# Residue swaps at the interface between an antibody Fv and a polyketide synthase

The target is a polyketide synthase from Actinomycetes; the sequence shown may be one domain of it.

Target sequence: MRYQALMVRRFDEADADAVAGVFADHDATGLPARLGVAQRTLFHYQGLYFHLVQSDVEFLPRLYDARNDALIQDIDAKLRGYLRPYRKNEPAMAQSQATSFYQWHA

Starting antibody Fv, heavy chain (HC) and light chain (LC): VH: QVQLVQSGAEVKKPGSSVKVSCKASGGNLNNLTFIWVRQAPGQGLEWMGRIDAEDDFTNYAQKFQGRVTITADKSTTTAYMELSSLRSEDTAVYYCARRHNSPAGMVIGDWGQGTLVTVSS VL: DIQMTQSPSTLSASVGDRVTITCRASQSIHNLLAWYQQKPGKAPKLLIYKASNLESGVPSRFSGSGSGTEFTLTISSLQPDDFATYYCQQYHRVSLTFGQGTKLEIK

Co-folded model of the target and the binder:
């Protein structure tokens, strides 16, 4: 995969199975594949949620273009019950994106 | 072993508000999530909302949105549930509970003794 | 919200009986289901979480099974202490919902 997007949020790690279930339902719709998602991996560590998307196209611009899709709005609403911003009182999901600063390929 | 002790029973008039307290003590009190559930006489269980005491992250059941406020004081390990615009249908035992310690999700582990709130003219 | 429906609403049984209580979800909840026992005048008590995991201190005659939309709680040999009301609860969504309860009565 040529592109990666990493999103970082806070959450309670005991919700990991519930969050995985929300994504499992969403991924079964086929919409992520149509947006170019090749692989989704969720990690947690010490109250942090890491969401890695790997793709052959830039995912975040495509997600933004699909922001009014009913399926995107549905998963966003469900995740708001679990995921909270890294900093208190920060508003937008776009502020959760990690910046890549090094990449190596064998 | 965590214990949850709630404030005492209350009798309220329609249109008023009630605030029930819930103090957690004993056991491991890290990362407390307080859950509020009520039970009308002879009826089943109804989730009202939750709060994470560490960062005040809250969710409310749709039915109570706008009438319920859940707060917590991390320093005293105490949660509060306030229900406004009371009606006779709000007569119930109000339970405070704590999220189960396992990584299984929003499973309810420890329960308080319940607080009877009676709403009558 | 995800609706949880229990059956039967009331169950009469004798000590030593094997009893089964069913819980149905209006949509898939995967295995994110808990069972609670409540005796009159007492708070509920957790029995089972994640559909089949027995809570510490709960007697082994209790078991749970199911996934998706259909779940069961089984008591293999009913004891006098087991006459109570039983509730299922889904936690797949933030908005937690309970079944209406099953009252287990002495026959």
């Amino acid at each position: 995969m040529r592109y990666q997007a990493l999103m970082v949020r806070r959450f309670d790690e005991a919700d990991a199975d519930a969050v995985a279930g929300v994504f499992a339902d969403h991924d079964a719709t086929g919409l992520p594949a149509r947006l170019g998602v090749a692989q989704r991996t969720l990690f947690h560590y010490q109250g942090l949620y890491f969401h890695l998307v790997q793709s052959d196209v830039e995912f975040l611009p495509r997600l933004y273009d699909a922001r009014n899709d009913a399926l995107i709005q549905d998963i966003d609403a469900k995740l708001r019950g679990y995921l909270r911003p890294y900093r208190k009182n920060e508003p937008a999901m776009a502020q959760s994106q990690a910046t890549s600063f090094y990449q190596w390929h064998a | 072993q965590v214990q949850l002790v709630q404030s005492g029973a209350e009798v309220k008039k329609p249109g008023s508000s009630v605030k029930v307290s819930c103090k957690a003590s004993g056991g491991n009190l890290n990362n407390l999530t307080f859950i509020w559930v009520r039970q009308a006489p002879g009826q089943g269980l109804e989730w009202m909302g939750r709060i994470d005491a560490e960062d005040d992250f809250t969710n409310y059941a749709q039915k109570f949105q706008g009438r319920v406020t859940i707060t917590a004081d991390k320093s005293t390990t105490t949660a509060y549930m306030e229900l406004s615009s009371l009606r006779s249908e709000d007569t119930a035992v109000y339970y405070c509970a704590r999220r189960h310690n396992s990584p299984a999700g929003m499973v309810i582990g420890d329960w308080g003794q319940g607080t009877l709130v009676t709403v009558s003219s | 919200d995800i609706q949880m429906t229990q059956s039967p609403s009331t169950l009469s049984a004798s000590v030593g009986d094997r009893v089964t209580i069913t819980c149905r979800a209006s949509q898939s909840i995967h295995n994110l289901l808990a069972w609670y026992q409540q005796k009159p005048g007492k708070a509920p008590k957790l029995l089972i979480y994640k559909a089949s995991n027995l809570e510490s201190g709960v007697p082994s005659r209790f078991s749970g099974s199911g996934s998706g939309t259909e779940f069961t709680l089984t008591i293999s040999s009913l004891q006098p202490d087991d006459f109570a009301t039983y509730y299922c609860q889904q936690y797949h969504r933030v908005s937690l919902t309970f079944g209406q309860g099953t009252k287990l009565e002495i026959k």

Every structure described here, and every effect on binding, is the output of a computation; none has been measured.

## The CDR-H2 surface

The first mutant carries HC Arg50→Phe, in CDR-H2. Its modelled interface deteriorates, and the starting design stays the running best. Arg50 lies near the target's Arg84, which has the same positive charge, so removing it might look helpful. The model finds no reliable placement for Phe50, however, and the contacts do not explain the loss.

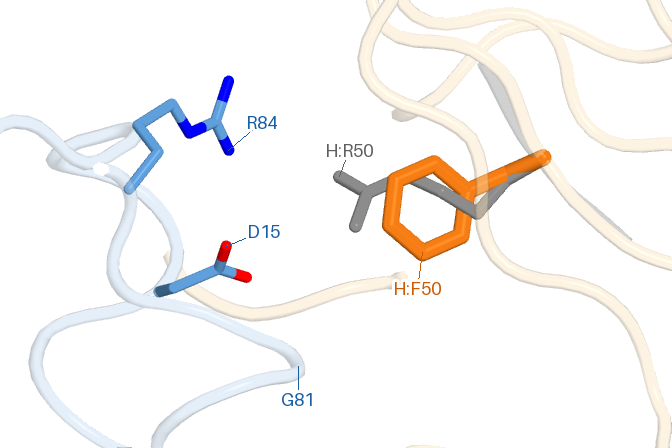
Close-up of HC Arg50→Phe, with the old side chain in gray, the new one in orange and target residues Asp15, Gly81 and Arg84 in blue; the mutant is laid onto the earlier design's pose. Each close-up shows one of several predicted models, with close polar atoms joined by dashes; the text goes by what most predictions agree on, which may be fewer bonds.

Next comes HC Glu54→Asp, also in CDR-H2. The modelled interface holds level, with no clear change, and the swap is not carried forward. Neither side chain has a steady contact with the target. Both are acidic and differ only by a short stretch of chain, which probably matters little at a position that does not engage the target.

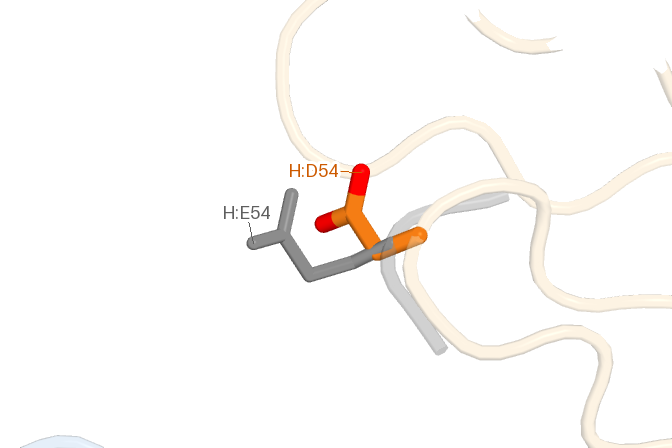
Close-up of HC Glu54→Asp; no target residue is close enough to be drawn.

## CDR-H3 and the light-chain loops

A double mutant combines HC Gly105→Gln, in CDR-H3, with LC Arg93→Val, in CDR-L3. The modelled interface deteriorates, and the running best is unchanged. Before the swaps, Gly105 forms a backbone-to-backbone hydrogen bond with the target's Ala14, while LC Arg93 packs against the target's Lys78 despite their matching charges. Neither new residue is placed reliably. Because the two swaps arrive together, the loss cannot be assigned to either one.

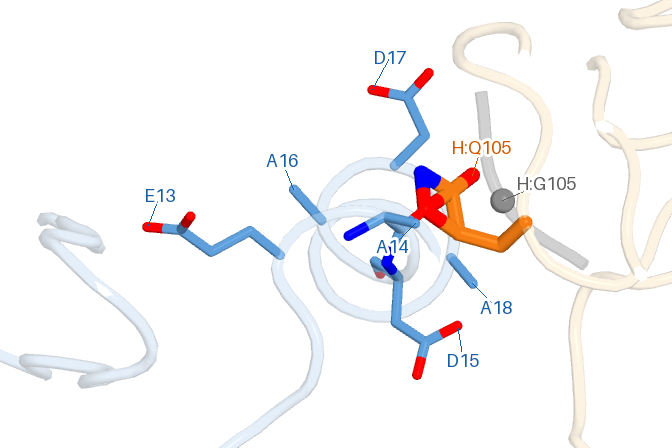
Close-up of HC Gly105→Gln, with target residues Glu13, Ala14, Asp15, Ala16, Asp17 and Ala18.

In CDR-L1, the swap is LC Leu32→Lys. The modelled interface deteriorates sharply, so leucine stays. Leu32 rests against the target's Asp17 and Ala18. A lysine could in principle attract the acidic Asp17, yet the model gives it no dependable position. The likely reason is that a charged chain is a poor substitute for a greasy one beside Ala18.

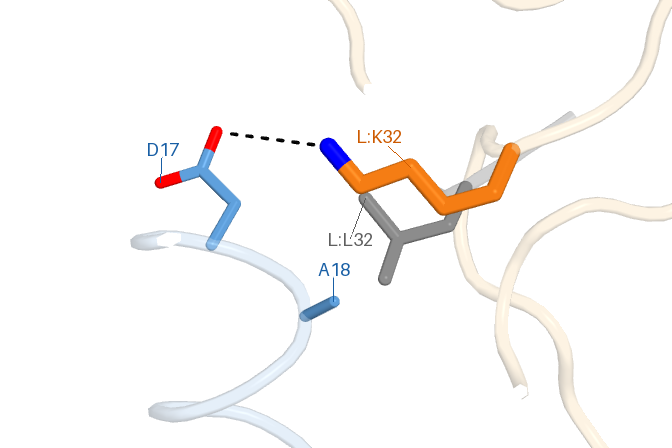
Close-up of LC Leu32→Lys, with target residues Asp17 and Ala18.

Another double mutant pairs HC Gly105→Lys with LC Arg93→Lys. Its modelled interface is much worse, and it is set aside. The hydrogen bond from Gly105 to the target's Ala14 and the packing of LC Arg93 on the target's Lys78 are the contacts at stake, and neither lysine settles into a trustworthy pose. The LC swap keeps the positive charge, which may point towards position 105 as the source of trouble, but this mutant cannot separate the two.

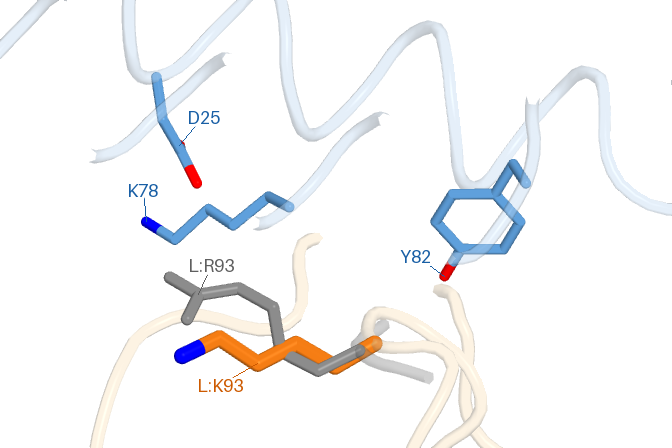
Close-up of LC Arg93→Lys, with target residues Asp25, Lys78 and Tyr82.

The following mutant joins HC Pro103→Gly, in CDR-H3, with LC His92→Asn, in CDR-L3. The modelled interface improves, and both swaps enter the running best. HC position 103 only grazes the target's Ala14 before and after. LC His92 packs on the target's Gly21 and hydrogen-bonds to Asp25, whereas Asn92 makes only light contact around the same area. Elsewhere, LC His30 gains a hydrogen bond to the backbone of the target's Gly21, LC Arg93 gains one from its own backbone to Tyr82, and HC Phe57 stops packing on Tyr82. The gain may therefore come from neighbouring residues resettling; which swap is responsible remains open.

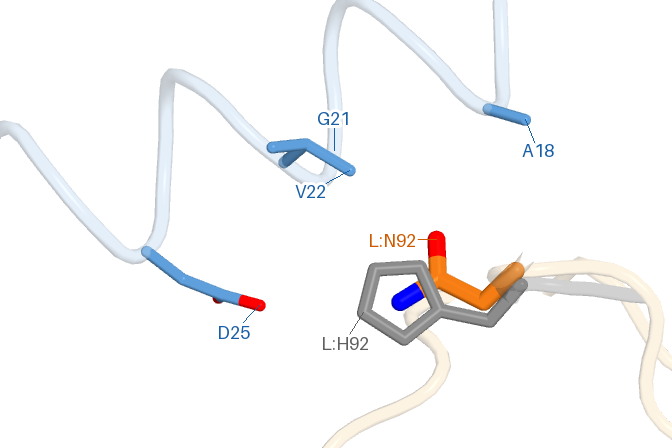
Close-up of LC His92→Asn, with target residues Ala18, Gly21, Val22 and Asp25.

On this new background, LC Leu32→Arg is tried. The modelled interface again deteriorates sharply, and Leu32 is kept. As with lysine, the packing on the target's Asp17 and Ala18 gives way to a side chain with no reliable placement. Two different positive residues now fail here, which fits the inference that this spot needs a nonpolar side chain more than another charge near Asp17.

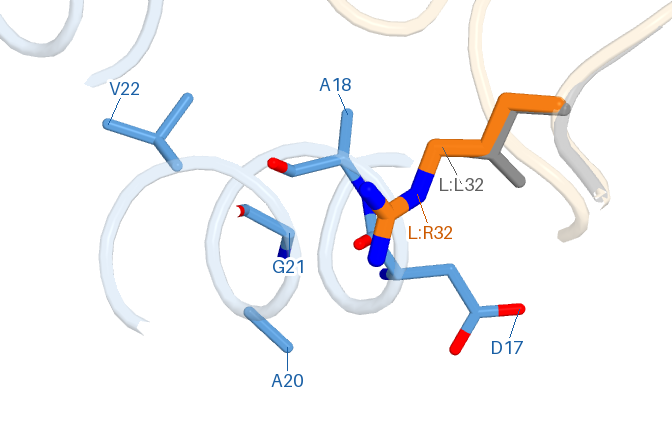
Close-up of LC Leu32→Arg, with target residues Asp17, Ala18, Ala20, Gly21 and Val22; the mutant is laid onto the earlier design's pose.

In CDR-H3, HC Arg99→Leu and HC Gly105→Arg are made together. The modelled interface is far worse, and neither swap is retained. Arg99 forms salt bridges with the target's Asp12 and Asp15 and packs on Ala14; Gly105 holds Ala14 through the backbone. Leucine cannot form those salt bridges, a probable part of the loss, but the added arginine may contribute as well. Neither new side chain is confidently placed.

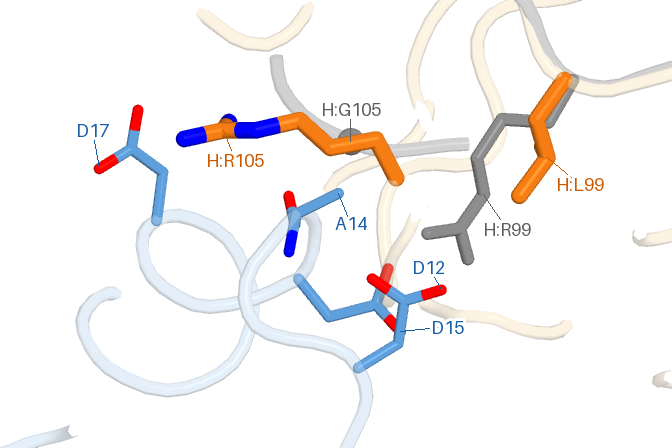
Close-up of HC Gly105→Arg and HC Arg99→Leu, with target residues Asp12, Ala14, Asp15 and Asp17; the mutant is laid onto the earlier design's pose.

## The loop edges and the centre of CDR-H3

LC Ser28→Ala, in CDR-L1, removes a hydroxyl group. The modelled interface is essentially unchanged, and serine remains. Either residue makes only a faint contact with the target's Asp25, so the hydroxyl probably contributes little.

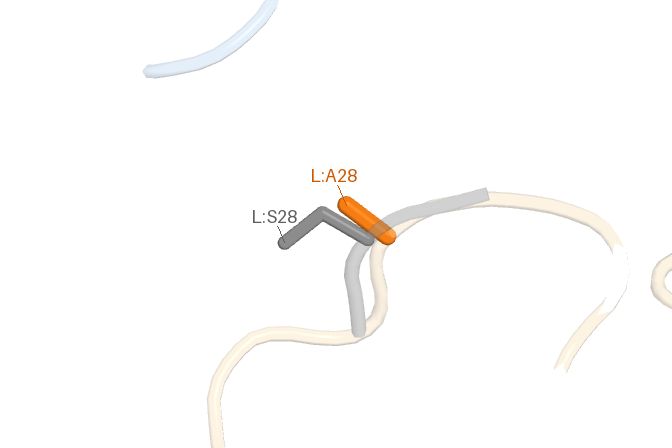
Close-up of LC Ser28→Ala; no target residue is close enough to be drawn.

HC Gly105→Asn then tests position 105 by itself. The modelled interface deteriorates heavily, and glycine stays. The backbone-to-backbone hydrogen bond with the target's Ala14 is no longer seen in any confident pose. This mutant shows that a swap at 105 is costly without help from a second change. A plausible reason is size: glycine has no side chain, and every replacement tried here adds one.

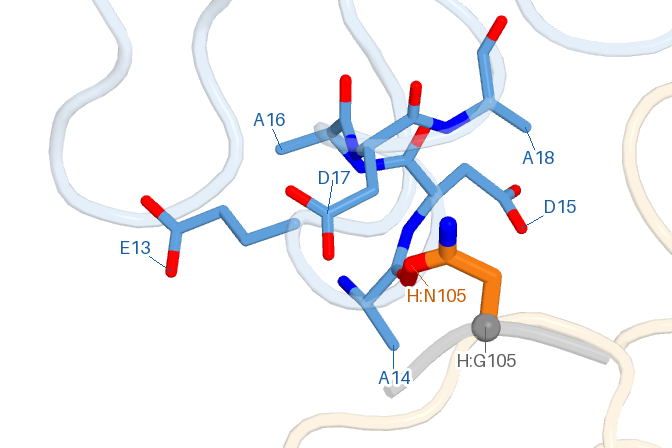
Close-up of HC Gly105→Asn, with target residues Glu13, Ala14, Asp15, Ala16, Asp17 and Ala18.

At the edge of CDR-H2, the swap is HC Asn59→Thr. The modelled interface stays about where it was, and asparagine is kept. Both residues only brush the target's Gly81. Both are also polar and modest in size, which may be why the exchange goes almost unnoticed.

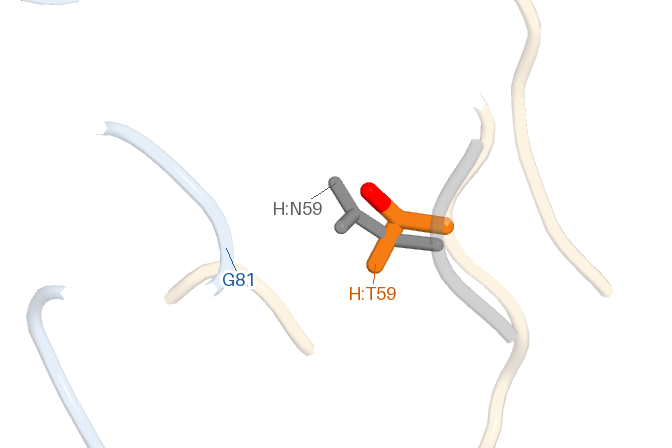
Close-up of HC Asn59→Thr, with target residue Gly81.

HC Thr33→Val, in CDR-H1, replaces a hydroxyl with a methyl group at nearly constant size. The modelled interface improves, and valine joins the running best. Its own contact, a light touch on the target's Asp12, does not change. The differences lie in CDR-H2: HC Arg50 gains a salt bridge with the target's Asp15, and HC Asp52 and Asp55 now pack on Arg84. The benefit thus appears indirect, though the contacts do not show how valine brings it about.

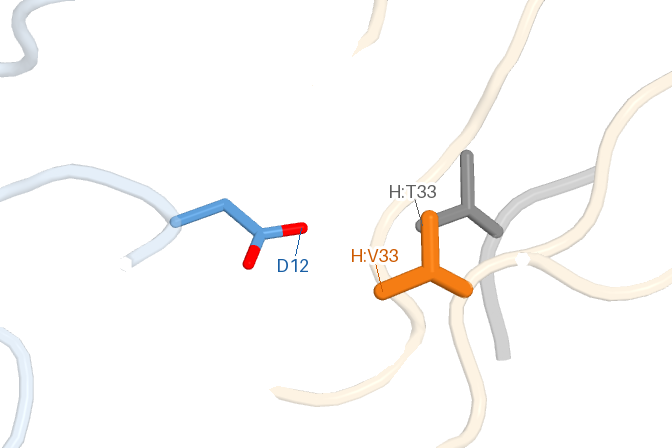
Close-up of HC Thr33→Val, with target residue Asp12.

## The aromatic and basic contacts

HC Phe57→Gln, in CDR-H2, exchanges an aromatic ring for a polar chain. The modelled interface deteriorates, and phenylalanine remains. Phe57 packs on the target's Gly81 and Arg84; Gln57 keeps only the Arg84 contact. HC Asp52 and Asp55 also lose their packing on Arg84, and HC Arg99 loses its packing on Asp12. Glutamine probably offers too little nonpolar surface to hold this patch together.

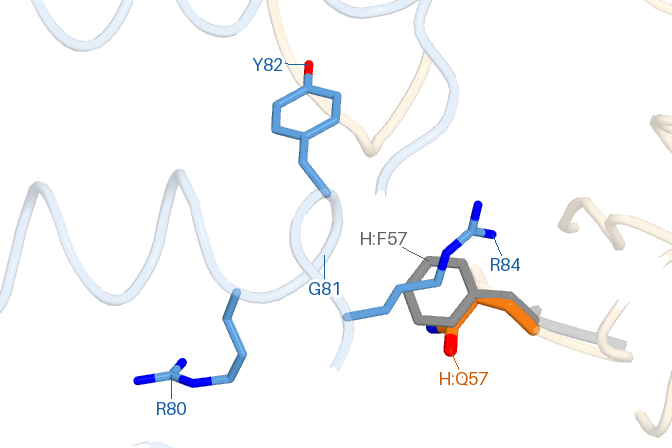
Close-up of HC Phe57→Gln, with target residues Arg80, Gly81, Tyr82 and Arg84.

HC Gly103→Tyr puts a large aromatic residue in CDR-H3. The modelled interface deteriorates severely, and glycine stays. Gly103 grazes the target's Ala14, while Tyr103 has no steady contact at all. HC Arg50 gains a hydrogen bond to the backbone of the target's Gly81, but HC Arg99 no longer packs on Asp12. The bulk of tyrosine is a likely cause.

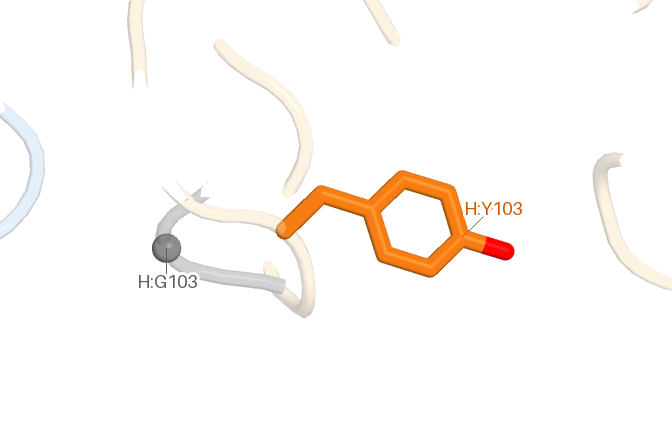
Close-up of HC Gly103→Tyr, with the old binder laid onto the new pose; no target residue is close enough to be drawn.

LC Arg93→Gln, in CDR-L3, is now made alone. The modelled interface shows no clear change, and arginine is retained. Arg93 packs on the target's Lys78 and uses its backbone to hydrogen-bond to Tyr82; Gln93 makes only slight contact with both. Losing the packing may be offset by removing a positive charge from beside Lys78. The same HC Arg50 gain and HC Arg99 loss appear as in the Tyr103 mutant, so those two shifts do not by themselves predict an outcome.

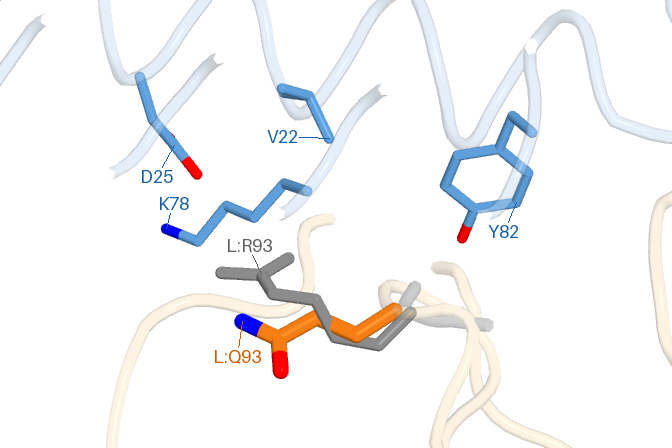
Close-up of LC Arg93→Gln, with target residues Val22, Asp25, Lys78 and Tyr82.

HC Arg99→Tyr tests the basic position of CDR-H3 in isolation. The modelled interface is far worse, and arginine stays. Arg99 forms a salt bridge with the target's Asp12 and packs on Asp12 and Ala14, whereas Tyr99 has no reliable pose. Tyrosine carries no positive charge to pair with Asp12, which probably accounts for much of the loss.

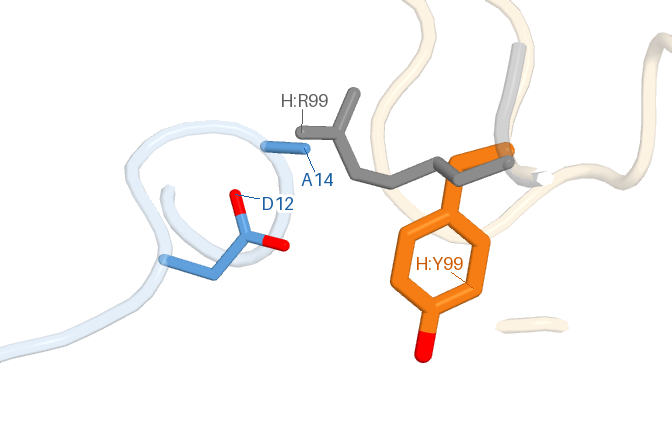
Close-up of HC Arg99→Tyr, with target residues Asp12 and Ala14.

## CDR-L3 and the end of CDR-H3

LC Asn92→Leu returns to the CDR-L3 position changed earlier. The modelled interface improves, and leucine is carried forward. The backbone hydrogen bond to the target's Tyr82 survives, and Leu92 adds packing on Ala18 and Gly21. HC Arg50 gains its hydrogen bond to the backbone of Gly81, while HC Arg99 loses packing on Asp12 and LC Arg93 loses its backbone bond to Tyr82. A nonpolar side chain probably suits the small residues Ala18 and Gly21 better than asparagine does.

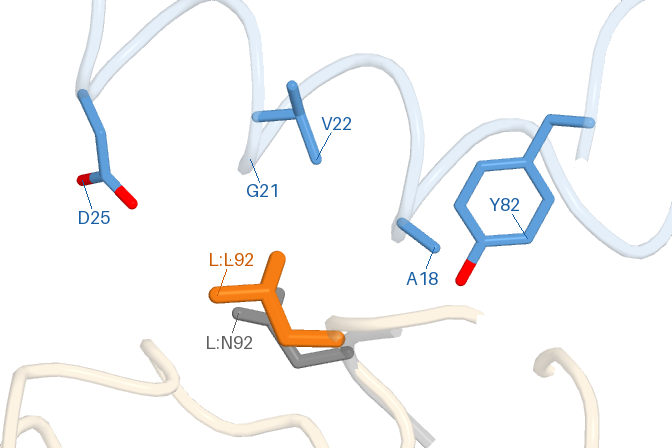
Close-up of LC Asn92→Leu, with target residues Ala18, Gly21, Val22, Asp25 and Tyr82.

HC Met106→Leu exchanges one nonpolar residue for another in CDR-H3. The modelled interface is neither clearly better nor clearly worse, so methionine remains. Met106 lightly touches the target's Asp15; Leu106 does the same and also reaches Tyr82. LC Tyr91 gains a backbone hydrogen bond to Tyr82, with no clear benefit overall.

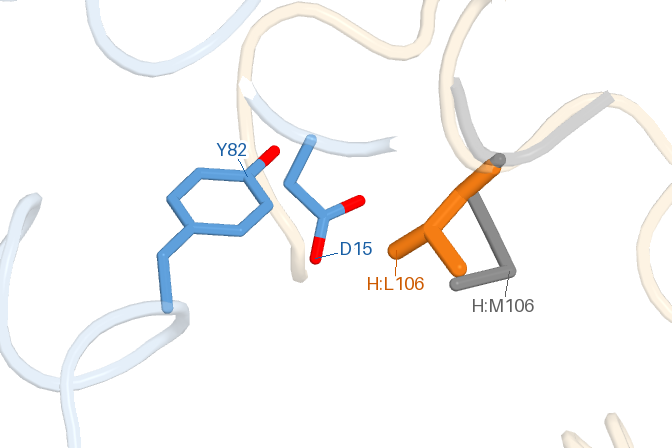
Close-up of HC Met106→Leu, with target residues Asp15 and Tyr82.

The overall best is therefore the mutant with HC Thr33→Val, HC Pro103→Gly and LC His92→Leu relative to the start. Its modelled interface is far better than that of the starting design.

Best design, HC and LC: VH: QVQLVQSGAEVKKPGSSVKVSCKASGGNLNNLVFIWVRQAPGQGLEWMGRIDAEDDFTNYAQKFQGRVTITADKSTTTAYMELSSLRSEDTAVYYCARRHNSGAGMVIGDWGQGTLVTVSS VL: DIQMTQSPSTLSASVGDRVTITCRASQSIHNLLAWYQQKPGKAPKLLIYKASNLESGVPSRFSGSGSGTEFTLTISSLQPDDFATYYCQQYLRVSLTFGQGTKLEIK

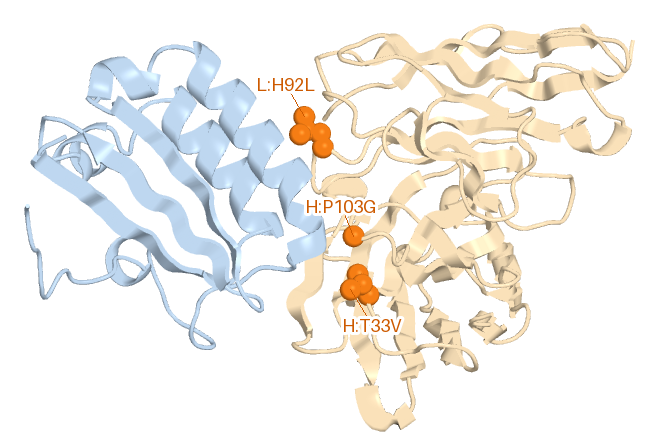
The whole final complex, with the target in pale blue, the binder in pale orange and the side chains that differ from the start as orange spheres.

## What this target wants from a binder

The predictions favor a nonpolar light-chain contact with the target's helical surface. LC Leu32 packs on Asp17 and Ala18, and both positive replacements are strongly disfavored. LC Leu92 packs on Ala18 and Gly21 and is predicted to do better there than asparagine.

In CDR-H3, they favor a positive charge at HC 99, facing Asp12, and glycine at HC 105, where every larger residue tried accompanies a loss and asparagine alone is enough to cause one. At HC 103, glycine is preferred to tyrosine; its advantage over proline is unproven, since that swap came with another.

In CDR-H2, an aromatic residue at HC 57 is favored over glutamine against Gly81 and Arg84, and arginine over phenylalanine at HC 50. HC Asp52 and Asp55 form salt bridges with Arg84, and LC Lys50 forms one with Asp17. These are sensible to keep, although no mutant tests them. Valine is favored over threonine at HC 33, for reasons the contacts leave unclear.

Changes at HC 54, 59 and 106 and at LC 28 matter little in the conservative forms tried, and LC 93 tolerates glutamine. What the predictions advise against is bulk at HC 103 or 105, loss of the positive charge at HC 99, and a charged side chain at LC 32, even with an acidic residue close by.